# Nanobody edits against a Diacronema lutheri lipoyl-binding domain-containing protein

Target sequence: MRRVLARRWLGPSRPGHAARAFASFTVDTPYISESVPLADGVLGVIEELRVAPGDLVKEGTVVAVVDTHKAALEVRSPAAGKVVRILVNVGDEIQERKPVMEVDGP

Starting nanobody sequence: DVQLQASGGGSVQAGGSLRLSCVASQNIDDFLFMGWYRQVPGSQRERVALIMRRGPSYAGSVEGRFTISRDNAKNSIYLQMNNLKPEDSAVYYCRALDYGDYWGQGTQVTVSS

This is the structural model for those sequences.
């Protein structure tokens, strides 16, 4: 699965989202190349979710906070859109490059 | 190698309380998290409570009844379980994670109606 960035505006369609399926993207946890990996490749634990389905986001909006081994890591939307669904729960351990939510682009 | 020793399990009647303890063989400040999980036979282990650097998190089924805490001087975490219900009966496991994924031995909690 490729990173979202500008390329995510070309993502595949999903059932139940036909009207906007081609604009959908996920907001993923980042890759941090200088980190020594934790057990099982864990990046951190979902500490906070700052948006809910139906909320509007802009590029750079903090949508989640991950508590990593060293510091809190803000997960930010790469683009404007509307939150479709949250894919994780507070307290979930999560690896790098994993989706935390699905967003419909403008 | 990190060792975790869990204790405090036992049998109680519904509405009762128990306090679980987990002692680590090293300083607990550096773990990403520590926490409690539980498992009934035939099911996956489920998260009960975590304690992270910025605070605790609870499963919805135990929120308001269970409290996780830590004592860094004793390298320990605790789970205070109040208003216990038969569905809380399980083997409870302590866990810690950093560069390793460490599990303690289970301690049985049995809640009779």
């Amino acid at each position: 699965m490729r990173r979202v960035l500008a390329r995510r505006w070309l993502g595949p369609s999903r059932p139940g989202h036909a009207a906007r399926a081609f604009a959908s993207f996920t907001v993923d946890t980042p890759y941090i190349s200088e980190s020594v990996p934790l057990a099982d490749g864990v990046l951190g634990v979902i500490e906070e979710l700052r948006v809910a389905p139906g909320d509007l986001v802009k590029e750079g909006t903090v949508v989640a906070v991950v508590d990593t081994h060293k510091a809190a890591l803000e997960v930010r939307s790469p683009a404007a859109g509307k939150v479709v669904r949250i894919l994780v729960n507070v307290g979930d351990e999560i690896q790098e490059r994993k989706p935390v939510m699905e967003v419909d682009g403008p | 190698d990190v060792q975790l020793q869990a204790s405090g399990g036992g049998s109680v009647q519904a509405g009762g309380s128990l306090r679980l303890s987990c002692v680590a063989s090293q300083n607990i400040d550096d773990f990403l998290f520590m926490g409690w999980y539980r498992q009934v036979p035939g099911s996956q282990r489920e998260r009960v409570a975590l304690i992270m650097r910025r605070g605790p998190s609870y499963a919805g089924s135990v929120e308001g009844r269970f409290t996780i805490s830590r004592d860094n001087a004793k390298n320990s975490i605790y789970l205070q379980m109040n208003n216990l219900k038969p569905e809380d009966s399980a083997v409870y496991y302590c866990r810690a994670l950093d560069y390793g994924d460490y599990w303690g031995q289970g301690t049985q909690v049995t809640v009779s109606s």

The target was a lipoyl-binding domain-containing protein from Diacronema lutheri, possibly a single domain of it. The site combined target strand residues V42, G44 to E47, D67 and V90 to E93 with two loops, V36 to D40 and T68 to K70. It offered small hydrophobic side chains, exposed backbone and several acidic groups.

In the starting binder, a 113-residue VHH, CDR1 lay against target V45 and H69, CDR2 reached target E47, D67 and G91, and CDR3 met the loop around target A39. Binder framework residue R47 formed a salt bridge with target D92. Numbering is sequential along each chain and follows no antibody scheme.

All structures and binding effects described here were computed, not measured in a laboratory. Each round applied edits to the template, meaning the best design up to that point, and was judged against it.

## Round 1: S57G and D101Q

Introducing S57G and D101Q was predicted to lower binding, so the template was kept. Binder D101 had sat near the like-charged target D40, and glutamine replaced that pairing with a hydrogen bond. In CDR2, glycine gave up the light contact of S57 with target V90 and G91. That loss, or glycine's added flexibility, may have outweighed the new bond.

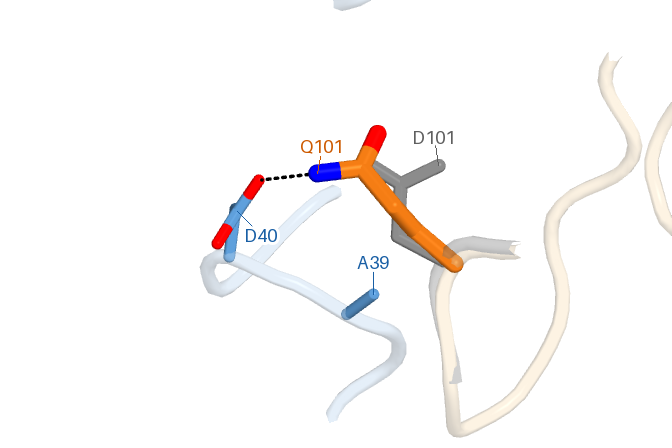
D101Q beside target A39 and D40, with the old side chain in gray, the new one in orange and target residues in blue. These views use one predicted model apiece and draw its polar contacts as dashes; the text follows the consensus of the predictions, so the two can differ.

## Round 2: D29S and D98S

When D29S and D98S were applied, predicted binding went up, and the variant became the template. Binder position 29 had no lasting target contact before or after. Position 98 kept its backbone hydrogen bond to target A39, while binder L32 shifted from target L38 and T68 toward D67. These contacts offered no clear explanation, but shedding two negative charges plausibly suited the acidic site.

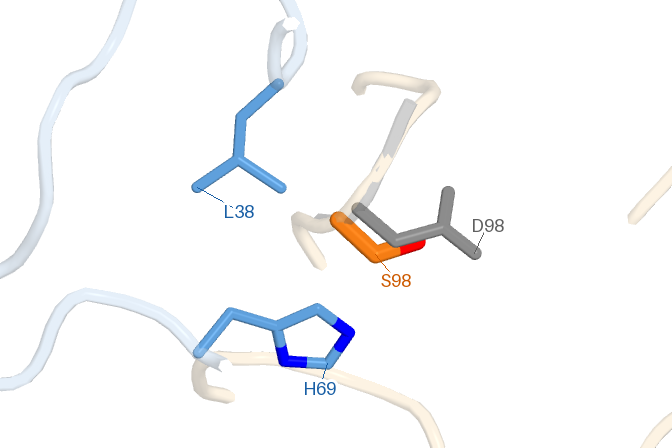
D98S with target L38 and H69.

## Round 3: L97I and Y99R

The L97I and Y99R variant showed far poorer predicted binding and was dropped. In the template's CDR3, L97 rested against target A39 and V42, and Y99 against target V36, L38 and H69. The variant could not be placed reliably on the target. Trading an aromatic ring for a charge, while moving the branch point at position 97, may have spoiled the fit to this largely nonpolar patch.

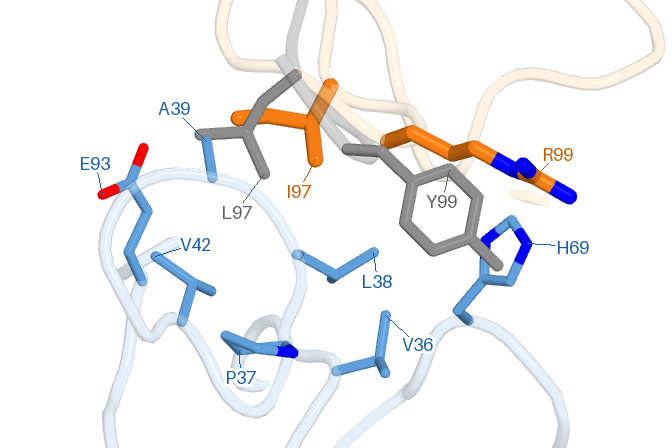
L97I and Y99R with target V36, L38, A39, V42 and H69.

## Round 4: L50R and D101A

Introducing L50R and D101A lowered modelled binding sharply, and neither edit was kept. Binder L50 had lain against target G91. Arginine instead hydrogen-bonded to that residue's backbone and reached target V45, while alanine at 101 only grazed target A39 and D40.

Elsewhere, the salt bridge to target D67 passed from binder R53 to R54, binder S57 lost its bond to target V90, and binder L97 left target A39. The long arginine may have forced a rearrangement that cost more than the new contacts returned.

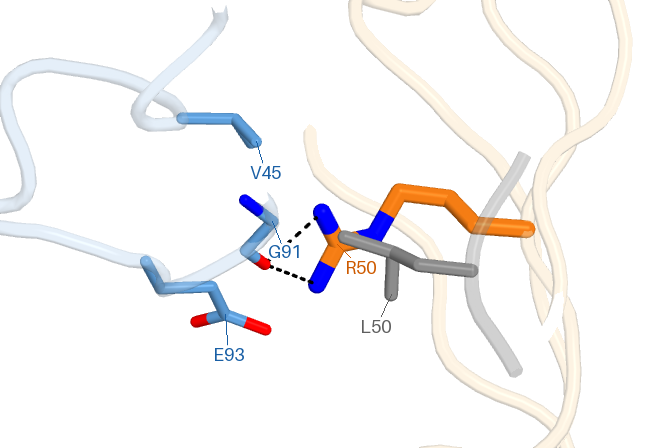
L50R with target V45, G91 and E93.

## Round 5: D30Q and R54N

With D30Q and R54N applied, computed binding went up, and both edits entered the template. Binder position 30 kept its backbone hydrogen bond to target H69. At 54, asparagine stayed against target E47 and exchanged the salt bridge for a hydrogen bond. Removing another acid from CDR1 may have helped, although the contribution of each edit was not separated.

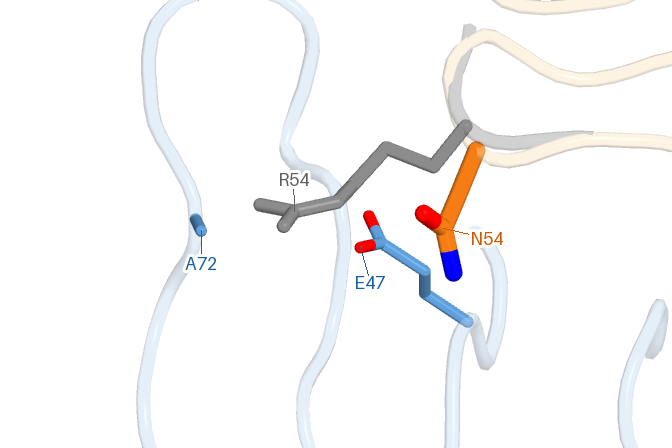
R54N with target E47 and A72.

## Round 6: L32N and N54W

The L32N and N54W variant was predicted to bind much more poorly and was set aside. Binder L32 had nestled among target G44, V45, D67 and H69, and binder N54 had hydrogen-bonded to target E47. No dependable binding arrangement emerged for the variant. A polar amide probably suited the leucine's niche poorly, and tryptophan may have been too bulky at 54.

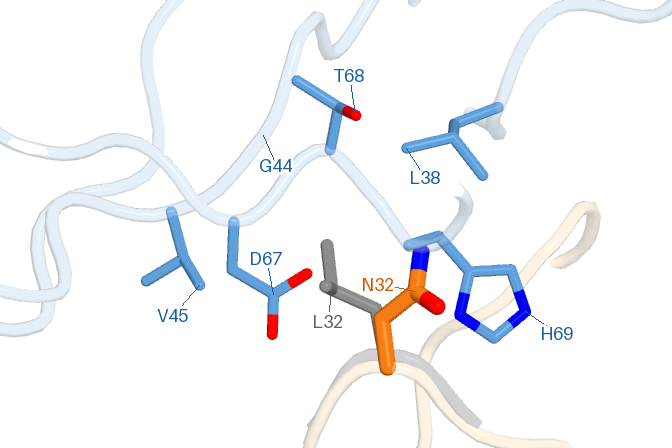
L32N overlaid on the template's pose, with target G44, V45, D67 and H69.

## Round 7: L32V and N54P

Introducing L32V and N54P greatly lowered predicted binding, leaving the template as it was. The variant's position on the target was uncertain, so its contacts could not be read. Valine is hydrophobic but shorter than leucine, and may have failed to span target V45 and H69. Proline lacks the amide that had bonded to target E47 and could also have distorted CDR2.

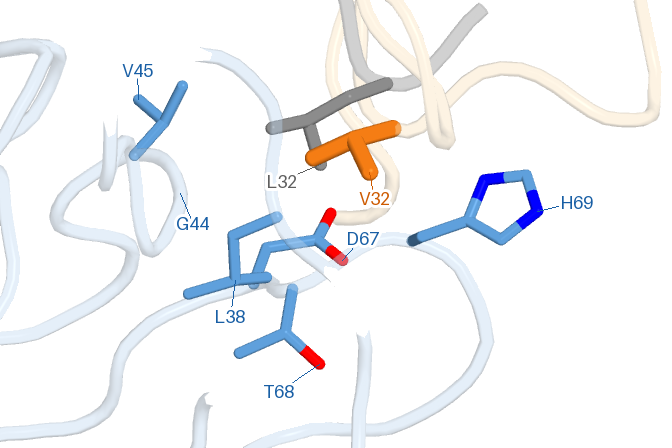
L32V with target G44, V45, D67 and H69.

## Round 8: N54Y and D101S

When N54Y and D101S were applied, expected binding went down steeply, and the pair was discarded. Tyrosine still touched target E47 but lost the asparagine's hydrogen bond. Serine replaced the like-charge pairing with target D40 by a hydrogen bond. As in round 1, that apparent repair came with no overall gain. A large ring may have fitted poorly at 54, but the contacts did not explain so large a drop.

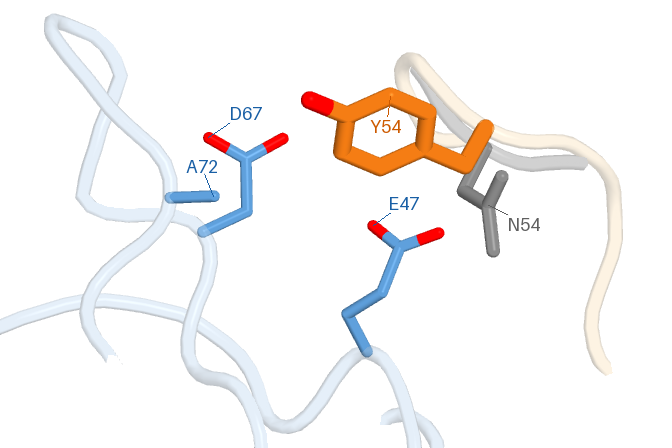
N54Y with target E47, D67 and A72.

## Round 9: G100D and D101E

The G100D and D101E variant showed poorer computed binding and was not carried forward. Binder position 100 only brushed target A39 in either form, and glutamate at 101 remained near target D40. Binder N54 gained a bond to the backbone of target E47, and binder L97 reached target L38. An extra negative charge near target D40 plausibly outweighed these gains.

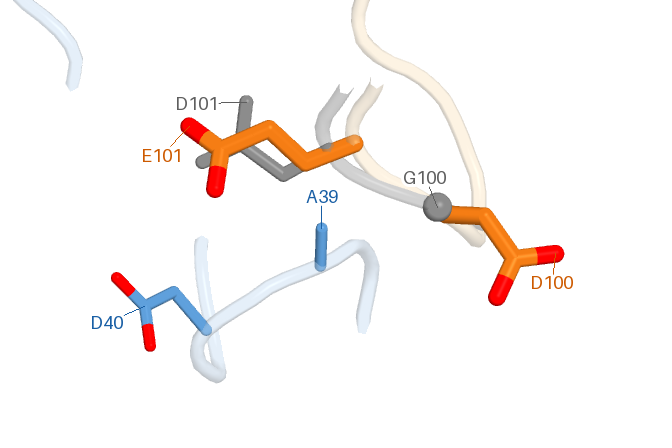
G100D and D101E with target A39 and D40.

## Round 10: R53L and L97N

Introducing R53L and L97N was predicted to weaken binding greatly, so the template stood. Binder R53 had formed a salt bridge with target D67 and a hydrogen bond to the backbone of target H69, neither of which a leucine side chain can make. Asparagine put a polar group where L97 had covered target A39 and V42. The variant had no trustworthy placement, and either mismatch could have been responsible.

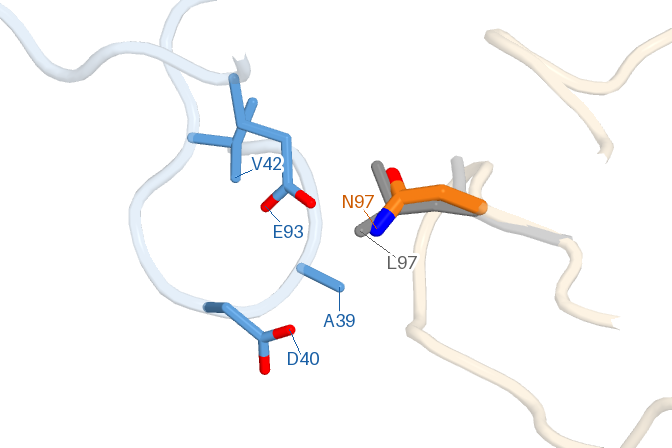
L97N overlaid on the template's pose, with target A39, D40, V42 and E93.

## Round 11: S98K and G100R

With S98K and G100R applied, modelled binding fell a long way, and both edits were dropped. Binder S98 had touched target H69 and paired its backbone with target A39, which binder G100 just skimmed. How the variant would sit remained unresolved. Positive charge might seem suited to an acidic site, but two long side chains may have crowded this turn, or the loop may have needed glycine's flexibility.

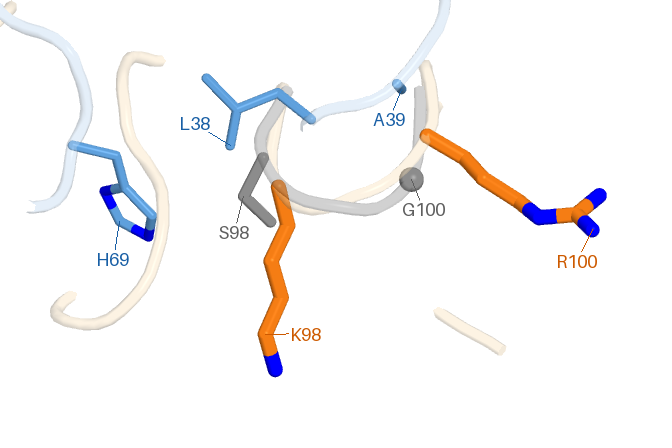
S98K and G100R overlaid on the template's pose, with target L38, A39 and H69.

## Round 12: Y99R and G100Y

The Y99R and G100Y variant showed much poorer predicted binding and was rejected. Binder Y99 had covered target V36, P37, L38 and H69, whereas arginine made only a backbone hydrogen bond with target A39. The new tyrosine at 100 hardly met that alanine and apparently could not stand in for the lost ring. CDR1 changed too, as Q30 lost its bond to target H69 and L32 slid from target V45 and D67 toward T68.

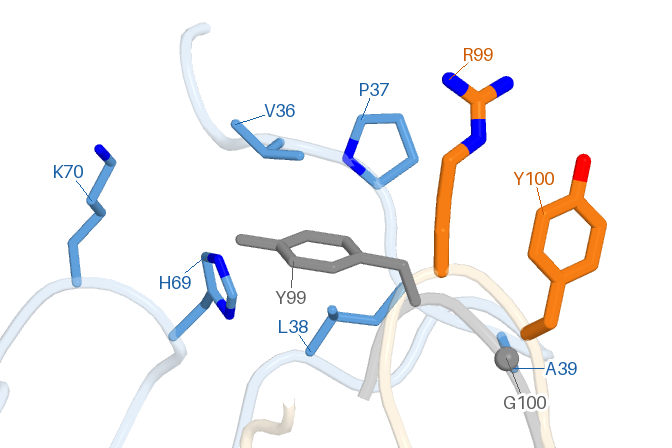
Y99R and G100Y with target V36, P37, L38, A39 and H69.

## Round 13: R95H and Y99E

Introducing R95H and Y99E lowered computed binding severely, and the template was retained. Binder R95 had formed salt bridges with target D40 and E93, which a shorter, mostly neutral histidine would be unlikely to maintain. Glutamate put a charge where the ring of Y99 had met the target's nonpolar loop. Both explanations were inferences, since no reliable complex was obtained.

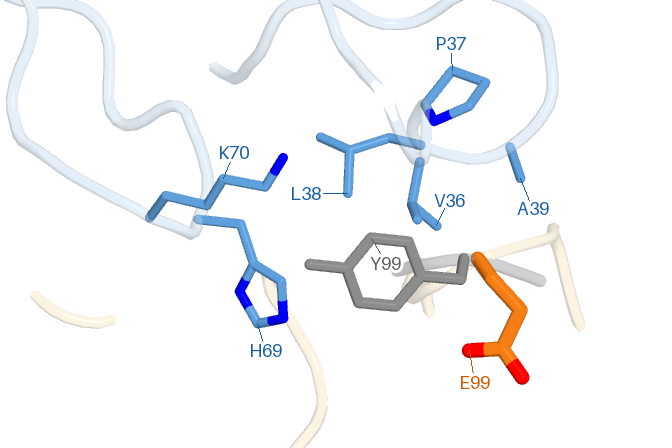
Y99E overlaid on the template's pose, with target V36, P37, L38 and H69.

## Round 14: S57N and Y99W

When S57N and Y99W were applied, predicted binding went down, and neither edit was adopted. Tryptophan preserved the tyrosine's contacts with target V36, P37, L38 and H69. Asparagine at 57 still touched target V90 but lost the serine's hydrogen bond to its backbone, and binder N54 lost its bond to target E47. The decline may have reflected those losses or the larger ring.

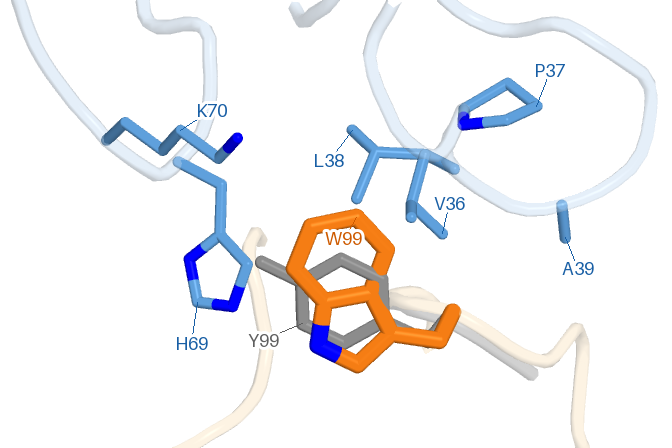
Y99W with target V36, P37, L38 and H69.

## Round 15: N54K and P56T

The N54K and P56T variant showed better predicted binding and became the template. Lysine lay against target E47 without the asparagine's hydrogen bond, and no salt bridge appeared. Binder position 56 made no consistent target contact in either form. The contacts did not account for the gain, which might have come from general attraction to the acidic surface or from freeing CDR2 of a proline.

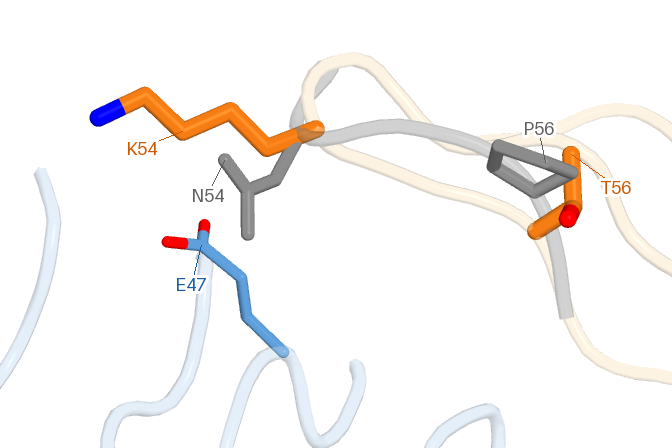
N54K and P56T with target E47.

## Round 16: L32K and Y99G

Introducing L32K and Y99G was expected to lower binding drastically, and the template stayed unchanged. Lysine brought a charge to the leucine's seat on target G44 and V45, while glycine removed the side chain that had covered target V36, P37 and L38. The variant found no well-defined position, probably because two hydrophobic contacts were disturbed at once.

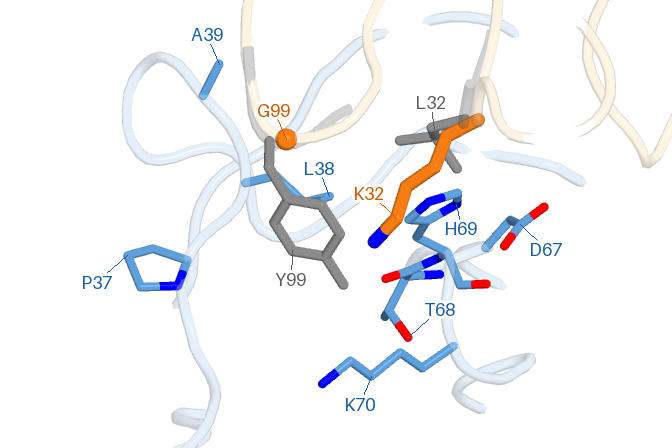
L32K and Y99G overlaid on the template's pose, with target P37, L38, D67 and H69.

## The resulting design

The best design overall came from round 15 and was predicted to bind far better than the starting nanobody. It carried D29S, D30Q, R54K (by way of asparagine), P56T and D98S.

Final sequence: DVQLQASGGGSVQAGGSLRLSCVASQNISQFLFMGWYRQVPGSQRERVALIMRKGTSYAGSVEGRFTISRDNAKNSIYLQMNNLKPEDSAVYYCRALSYGDYWGQGTQVTVSS

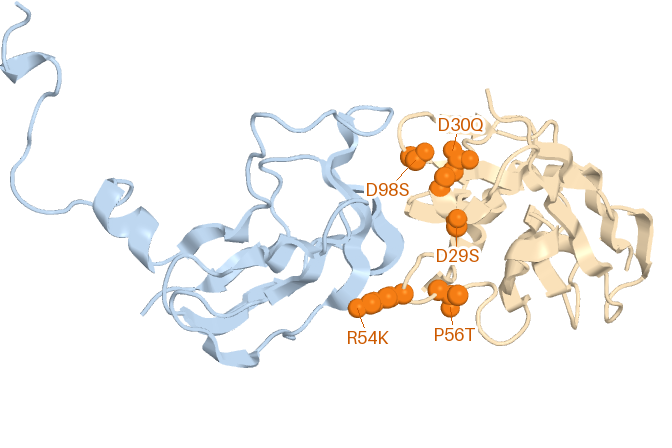
The whole final complex, with the target in pale blue, the binder in pale orange and side chains that differ from the start as orange spheres.

## What this target wants from a binder

The predictions favored keeping three hydrophobic binder contacts: leucine at 32 against target G44 and V45, leucine at 97 against target A39, and an aromatic ring at 99, preferably tyrosine, across target V36 to L38 and H69. Binder F33, L50 and M52 extended this surface over target V45 and G91.

Around them, the favored design paired binder R47 with target D92, binder R53 with target D67, and binder R95 with target D40 and E93. Serines at binder positions 57 and 98 bonded to the target backbone, the latter through its own backbone. Predicted gains came with neutral polar residues replacing aspartate at 29, 30 and 98, and with asparagine or lysine at 54, the lysine accompanied by threonine at 56.

The predictions disfavored variants with shorter or polar residues at binder position 32, isoleucine or asparagine at 97, nonaromatic residues at 99, aromatics or proline at 54, or arginine at 50. The same held for replacements of R53, S57, R95 or G100, and no variant that changed D101 improved, despite its nearness to target D40. Because every round combined two edits, these preferences are inferences. Taken together, they favored trimming negative charge from CDR1 and position 98 while leaving the hydrophobic contacts and the arginines at 47, 53 and 95 in place.